The target is a CaiF/GrlA family transcriptional regulator from Salmonella enterica.

Target sequence: MDTSFRRRQPGAHVVPDILQEAPYRNLPLHMLVAWWVYRQTSPVSVREVSEAFHISARRAGDLLLYLMNSVSHVQCTRVWQAIPGGGRRRVWTVLR

Starting binder sequence: HNAAPSDGNPTPRERRMARMFARMIIDYGRKQGKSPAAIRAQVKAVLGDVFSPSLLDRTIDELQ

Modelled complex:
Amino acid sequence: MDTSFRRRQPGAHVVPDILQEAPYRNLPLHMLVAWWVYRQTSPVSVREVSEAFHISARRAGDLLLYLMNSVSHVQCTRVWQAIPGGGRRRVWTVLR
Amino acid sequence: HNAAPSDGNPTPRERRMARMFARMIIDYGRKQGKSPAAIRAQVKAVLGDVFSPSLLDRTIDELQ
Repeated sequence: MDTSFRRRQPGAHVVPDILQEAPYRNLPLHMLVAWWVYRQTSPVSVREVSEAFHISARRAGDLLLYLMNSVSHVQCTRVWQAIPGGGRRRVWTVLR
Repeated sequence: HNAAPSDGNPTPRERRMARMFARMIIDYGRKQGKSPAAIRAQVKAVLGDVFSPSLLDRTIDELQ
């Protein structure tokens, strides 16, 4: 019963439907997150990554930090984005 | 050196981003034991709806 599903469902992650197609299969989750963030028209929050990939906010945040800090050729960075009402939220983008 | 018409004159940013993502896929594919042809096919399939085929081919050639 508990067969490995690493190849189809590595750990506790699910990817957006388009990223489940053949050319995206077998790519590690951090690459898929980087590619997905790059394709967004605006910077994204940890929550948006969490929702798109069906992973916890903690895991989404850890992946974004990993991309920013440890995958040096990926220029993933975080910035503050002003929101209506005067507050700010933390958002992420892939630069350059 | 001219790219395809849709790629006309890629910006430095476009070249850098294509190189960055192609490098990730190539490095991972090599670790997985994939052939160079299979890696090229995957790079073009994954990145091809954002970057032109000519830019991707040039980028892959430069990285291999």

Every structure and every effect on binding below comes from a prediction, and none has been measured.

Relative to the starting design, our first parent, R23H/A45M makes a much poorer predicted binder. In the parent, R23 on the binder's first helix lies against the target's H73, and A45 on its second helix meets the target's P23. The mutant cannot be placed reliably on the target. Histidine may lack arginine's reach, or methionine may crowd the proline, but the two effects can't be separated.

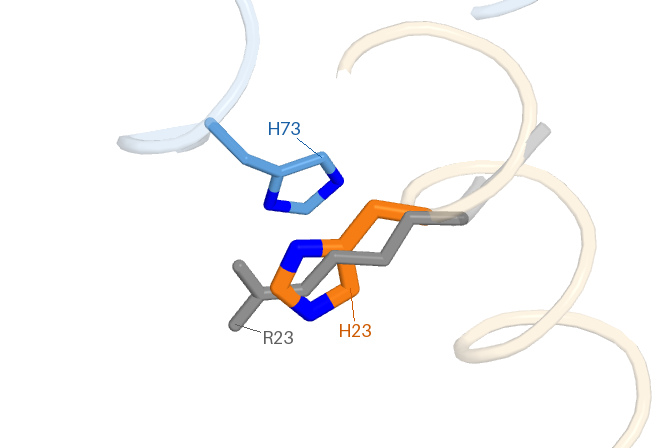
R23H beside the target's H73, with the old side chain in gray, the new one in orange and target residues in blue. Throughout, dashed lines are the polar contacts of just the one model drawn; some don't hold up in repeat predictions, and the text doesn't count them.

Due to F21Y, the modelled interaction is severely undermined. The binder's F21, on the first helix, nestles against the target's helical residues A34, W35 and Y38, while the mutant has no dependable pose. Tyrosine adds only a hydroxyl, so this greasy spot probably lacks either the room or a hydrogen-bonding partner for it.

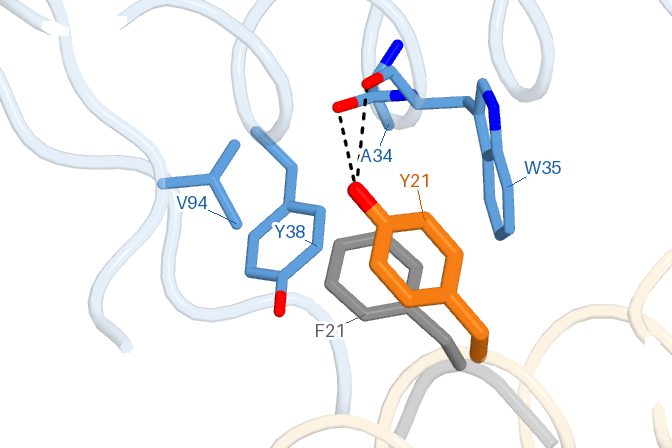
F21Y with the target's A34, W35, Y38 and V94.

Evaluating R13L suggests poorer binding. R13, early in the binder's first helix, rests against the target's R96, and with leucine the docking becomes uncertain. Separating two positive charges might sound helpful, but a short, greasy side chain may be a poor companion for arginine.

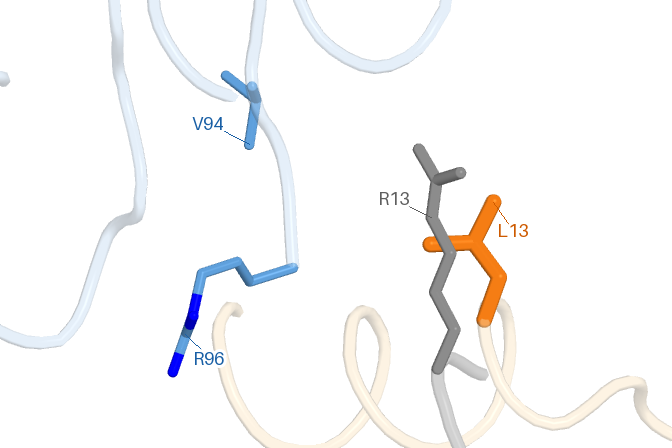
R13L near the target's V94 and R96.

Compared with the parent, F21V is expected to bind far more weakly, and it finds no clear position on the target. Valine is hydrophobic, but it probably cannot fill the space that phenylalanine occupies against the target's A34, W35 and Y38, and it is less comfortable in a helix. Together with tyrosine, this points to a site that is particular about shape.

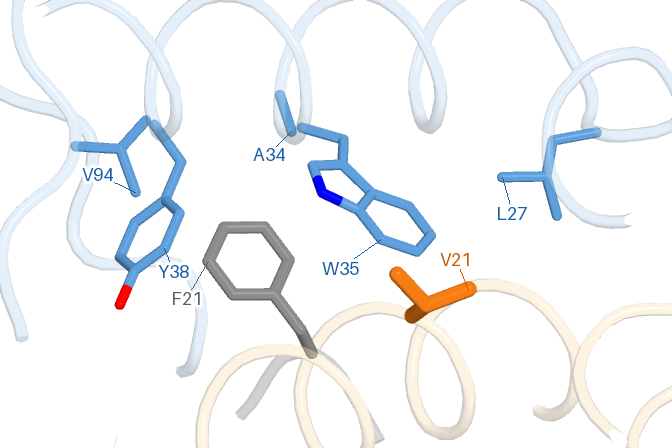
F21V among the target's L27, A34, W35, Y38 and V94.

With R16A/R23G, the predicted interaction is weakened. Both arginines sit on the binder's first helix, where R16 only grazes the target's Q75 and R96, and R23 leans on its H73. The mutant's placement is unreliable. Glycine gives up the side chain and tends to loosen a helix, though the alanine could be responsible too.

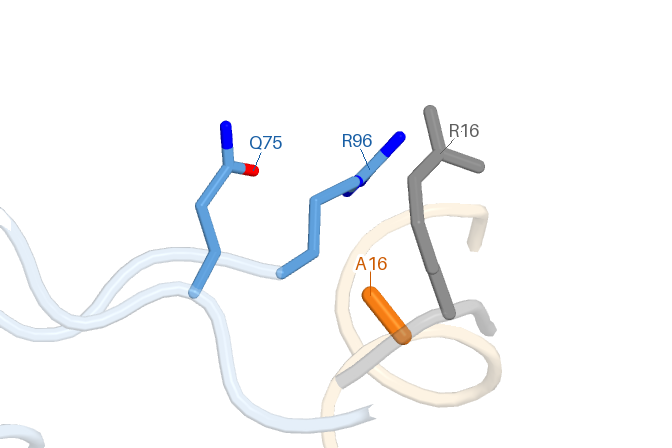
R16A near the target's Q75 and R96.

Modelling Y28W suggests better binding. Y28, late in the binder's first helix, touches the target's L27, P28 and M31. Tryptophan keeps P28 and M31 and adds a hydrogen bond to the backbone of the target's N26, while the binder's R13 slips off R96. A broad ring with an NH donor seems to suit this mix of nonpolar side chains and exposed backbone. The mutant becomes the parent.

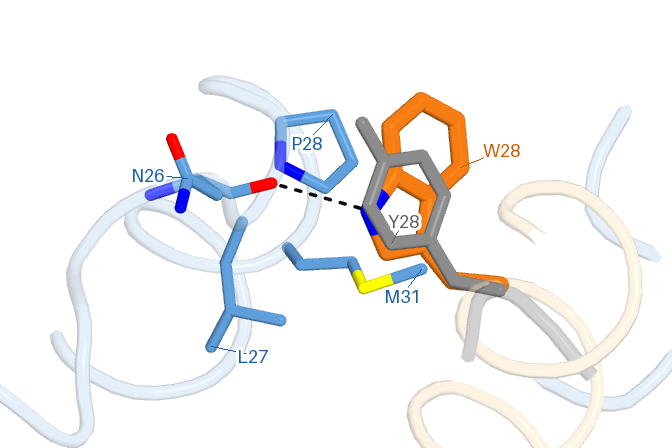
Y28W with the target's N26, L27, P28 and M31.

Against this new parent, W28M makes a poorer predicted binder. Methionine still reaches the target's P28 but loses M31 and the hydrogen bond to N26. Elsewhere, the binder's I25 picks up M31 and its R13 returns to R96, apparently without making up the difference. A slim, flexible chain seems a weak substitute for a flat ring, so W28 stays.

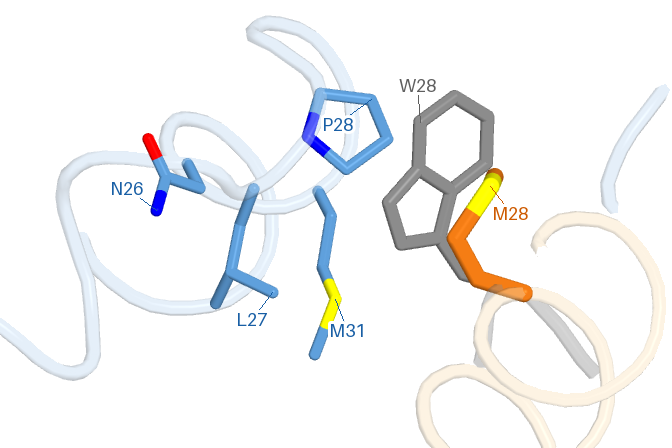
W28M with the target's N26, L27, P28 and M31.

Because of D49Y, the computed interaction is badly disrupted. D49, in the loop after the binder's second helix, forms a salt bridge with the target's R39. With tyrosine, the binder has no trustworthy pose. Trading a small acid for a bulky neutral ring removes the charge pairing, which is the likely cost.

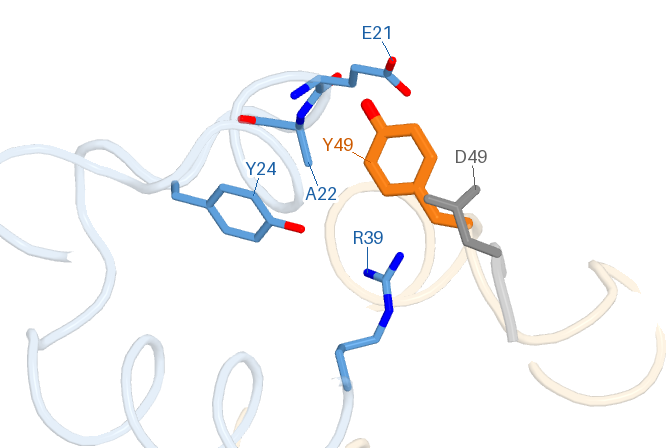
D49Y near the target's E21, A22, Y24 and R39.

The prediction for K34Y/D49E is poorer binding. K34, in the loop between the binder's helices, has no steady contact, and tyrosine there just brushes the target's N26. E49 keeps the negative charge, yet in this mutant it doesn't hold the salt bridge to R39. The binder's V46 gains the target's L27. The missing bridge may matter, but either replacement could be behind the change.

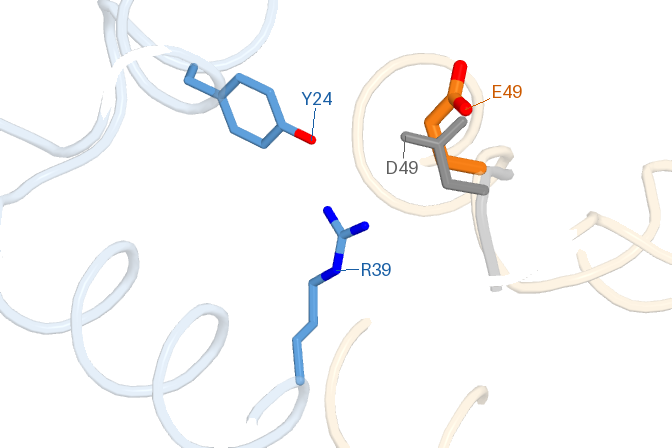
D49E near the target's Y24 and R39.

Relative to the parent, F51I is predicted to be a weaker binder. F51, in the same binder loop as D49, lies against the target's W35 and Y38, whereas isoleucine makes no lasting contact. The D49 salt bridge also goes, and the binder's M17 leaves the target's R96, though its R13 gains L95. The aromatic ring may both cover this patch and steady the loop.

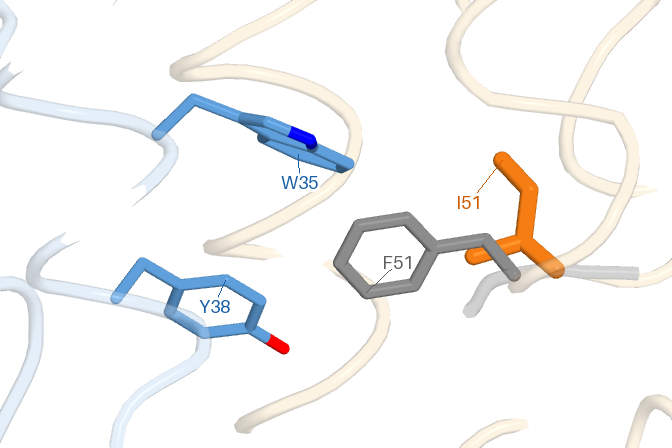
F51I beside the target's W35 and Y38.

Due to R13E/D49E, the modelled interaction is greatly reinforced. The binder's R13 only skims the target's Y38, V94, L95 and R96, while E13 settles against R96. No salt bridge appears there, but opposite charges plausibly help, which leucine could not offer. E49 keeps the bridge to the target's R39 and adds a hydrogen bond to its Y24. This comparison alone can't divide the credit, and both replacements are carried forward.

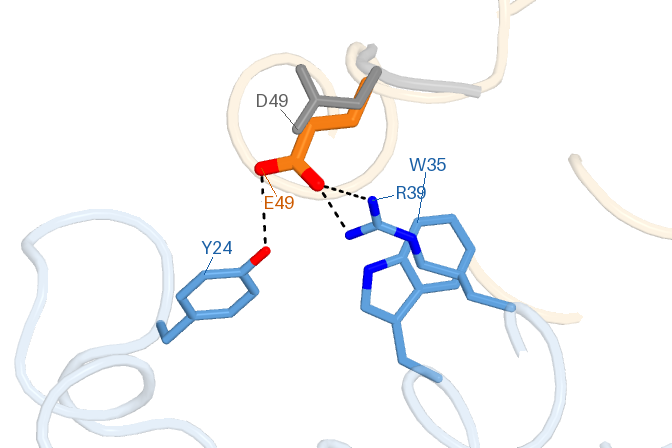
D49E with the target's Y24, W35 and R39.

Assessing R23V suggests much poorer binding. The parent's R23 lies along the target's H73, and the valine mutant cannot be docked with any certainty. This time position 23 changes alone, so the arginine itself appears important. Its long side chain may span a gap that valine cannot, in keeping with the earlier mutants carrying histidine or glycine.

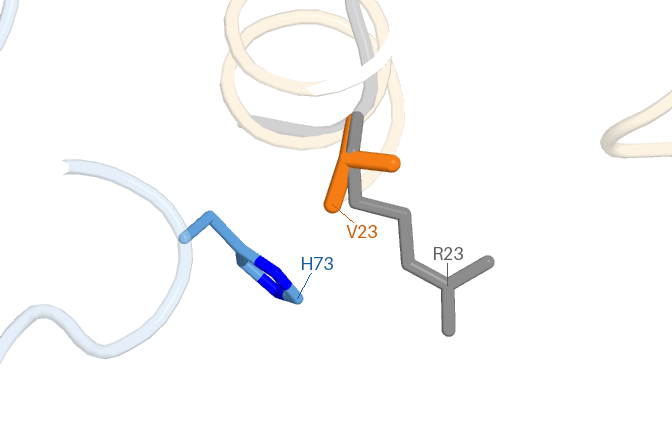
R23V, overlaid on the parent's pose, beside the target's H73.

Next to the parent, the reversion E49D makes a roughly equivalent predicted binder. Aspartate gives up the hydrogen bond to the target's Y24 but retains the salt bridge to R39. Either acid seems to serve, which implies that R13E supplied most of the earlier double mutant's gain. The parent keeps E49.

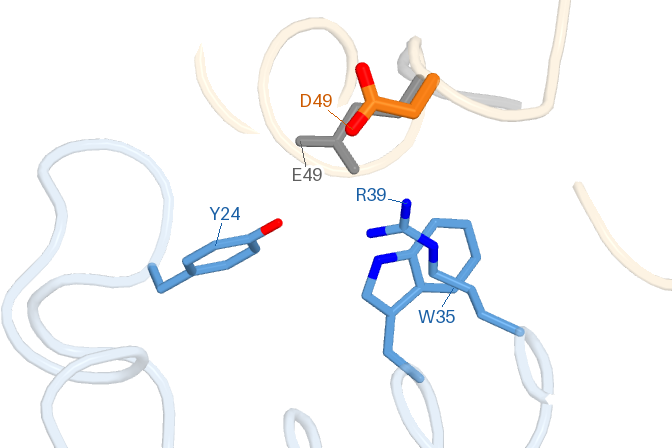
E49D with the target's Y24, W35 and R39.

With Q42I, the predicted interaction is strengthened. Q42, on the binder's second helix, hydrogen bonds to the backbone of the target's P23 and R25 and touches L27. Isoleucine keeps only the L27 contact. Meanwhile the binder's F21 gains the target's V74 and V94, W28 trades its hydrogen bond to N26 for simple contact, and V46 leaves P23. A nonpolar partner for leucine and snugger seating of F21 may outweigh the lost bonds. This mutant is the new parent.

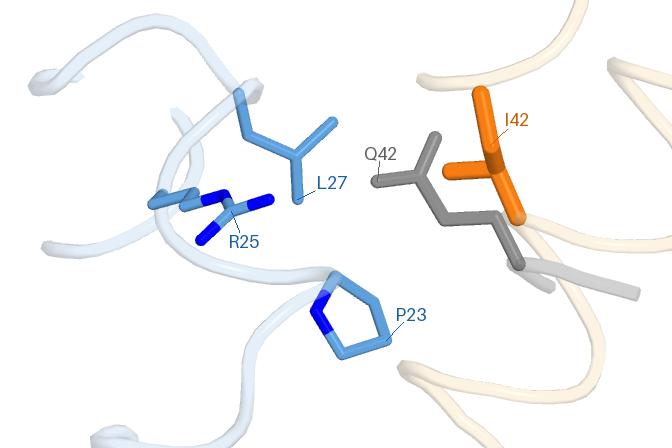
Q42I with the target's P23, R25 and L27.

The model for V46Y suggests far weaker binding. V46, on the binder's second helix, tucks between the target's Y24, L27 and W35, and the mutant has no convincing pose. Tyrosine is probably too large for a space that valine already fits.

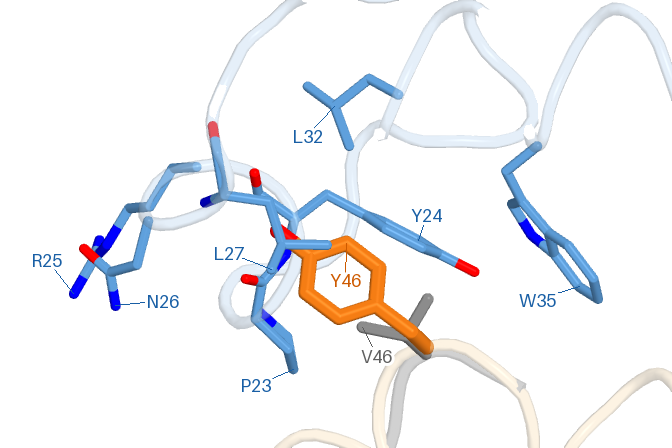
V46Y, overlaid on the parent's pose, near the target's P23, Y24, L27 and W35.

Compared with the parent, P36R/V50D makes a much poorer predicted binder, with no reliable placement. P36, at the start of the binder's second helix, has no regular contact, while V50 in the following loop touches the target's W35 and R39. An acid near R39 looks tempting, but it would also press a charge against the tryptophan. Losing the proline could disturb the helix start as well, so the cause remains open.

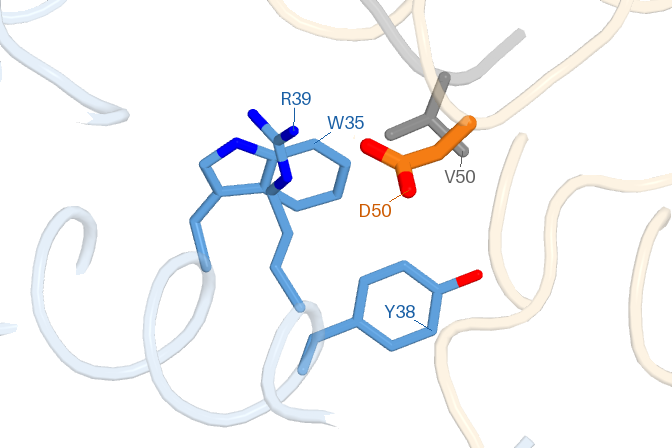
V50D with the target's W35, Y38 and R39.

Owing to E13N/F21I, the computed interaction is sharply undermined, and the pose becomes uncertain. Asparagine removes the binder's negative charge beside the target's R96. Isoleucine replaces the ring that spans the target's A34, W35, Y38, V74 and V94. Earlier mutants show that both positions are sensitive, so either or both could account for the loss.

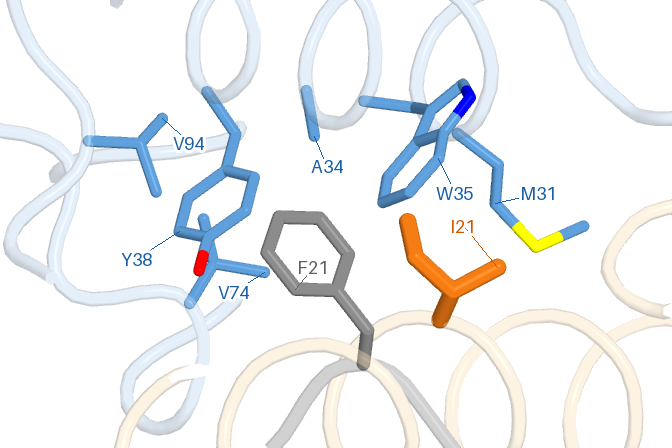
F21I among the target's M31, A34, W35, Y38, V74 and V94.

Evaluating R16I suggests much poorer binding. The parent's R16 makes only glancing contact with the target's R96, yet the mutant cannot be positioned with confidence. The contacts don't explain so large an effect, although a branched, greasy residue might unsettle this charged stretch of the binder's helix.

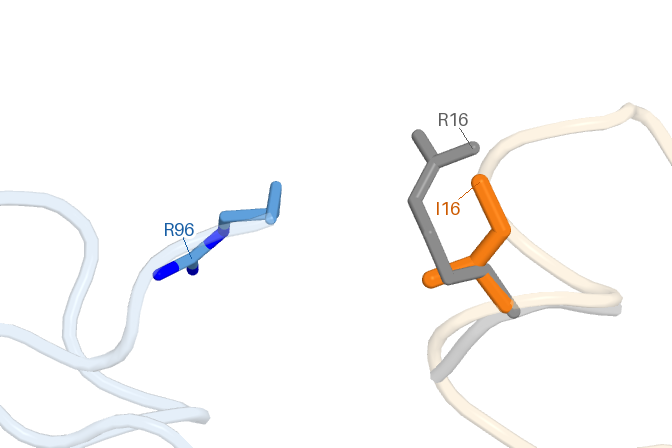
R16I, overlaid on the parent's pose, near the target's R96.

The best design overall carries R13E/Y28W/Q42I/D49E. It is predicted to bind far better than the starting design, and its modelled interface is a confident one.

Final binder sequence: HNAAPSDGNPTPEERRMARMFARMIIDWGRKQGKSPAAIRAIVKAVLGEVFSPSLLDRTIDELQ

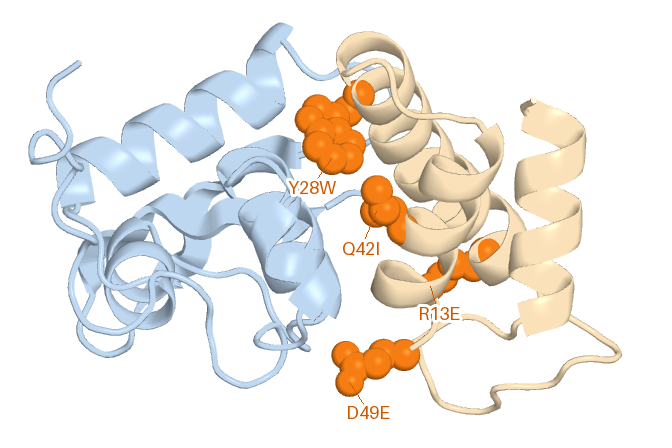
The whole final complex, with the target in pale blue, the binder in pale orange and the side chains that differ from the start as orange spheres.

The predictions favor a binder that covers the target's nonpolar surface around W35 and Y38 with closely fitted side chains. That means phenylalanine at binder positions 21 and 51, a compact valine at 46 and, less certainly, valine at 50. Near the target's L27, P28 and M31, they favor tryptophan at 28 and isoleucine at 42. The binder's M17, M20, M24 and L47 also line the interface, though no mutant tests them.

Around this core, the predictions favor acids facing the target's arginines: glutamate at binder position 13 for R96, and either aspartate or glutamate at 49 for R39. The binder's own R23, against the target's H73, is best kept, as is R16 despite its light contact. The changes to avoid are adding a hydroxyl to F21, swapping the aromatic rings at 21, 28 or 51 for aliphatic chains, putting a bulky ring at 46 or 49, and placing greasy residues at 13, 16 or 23.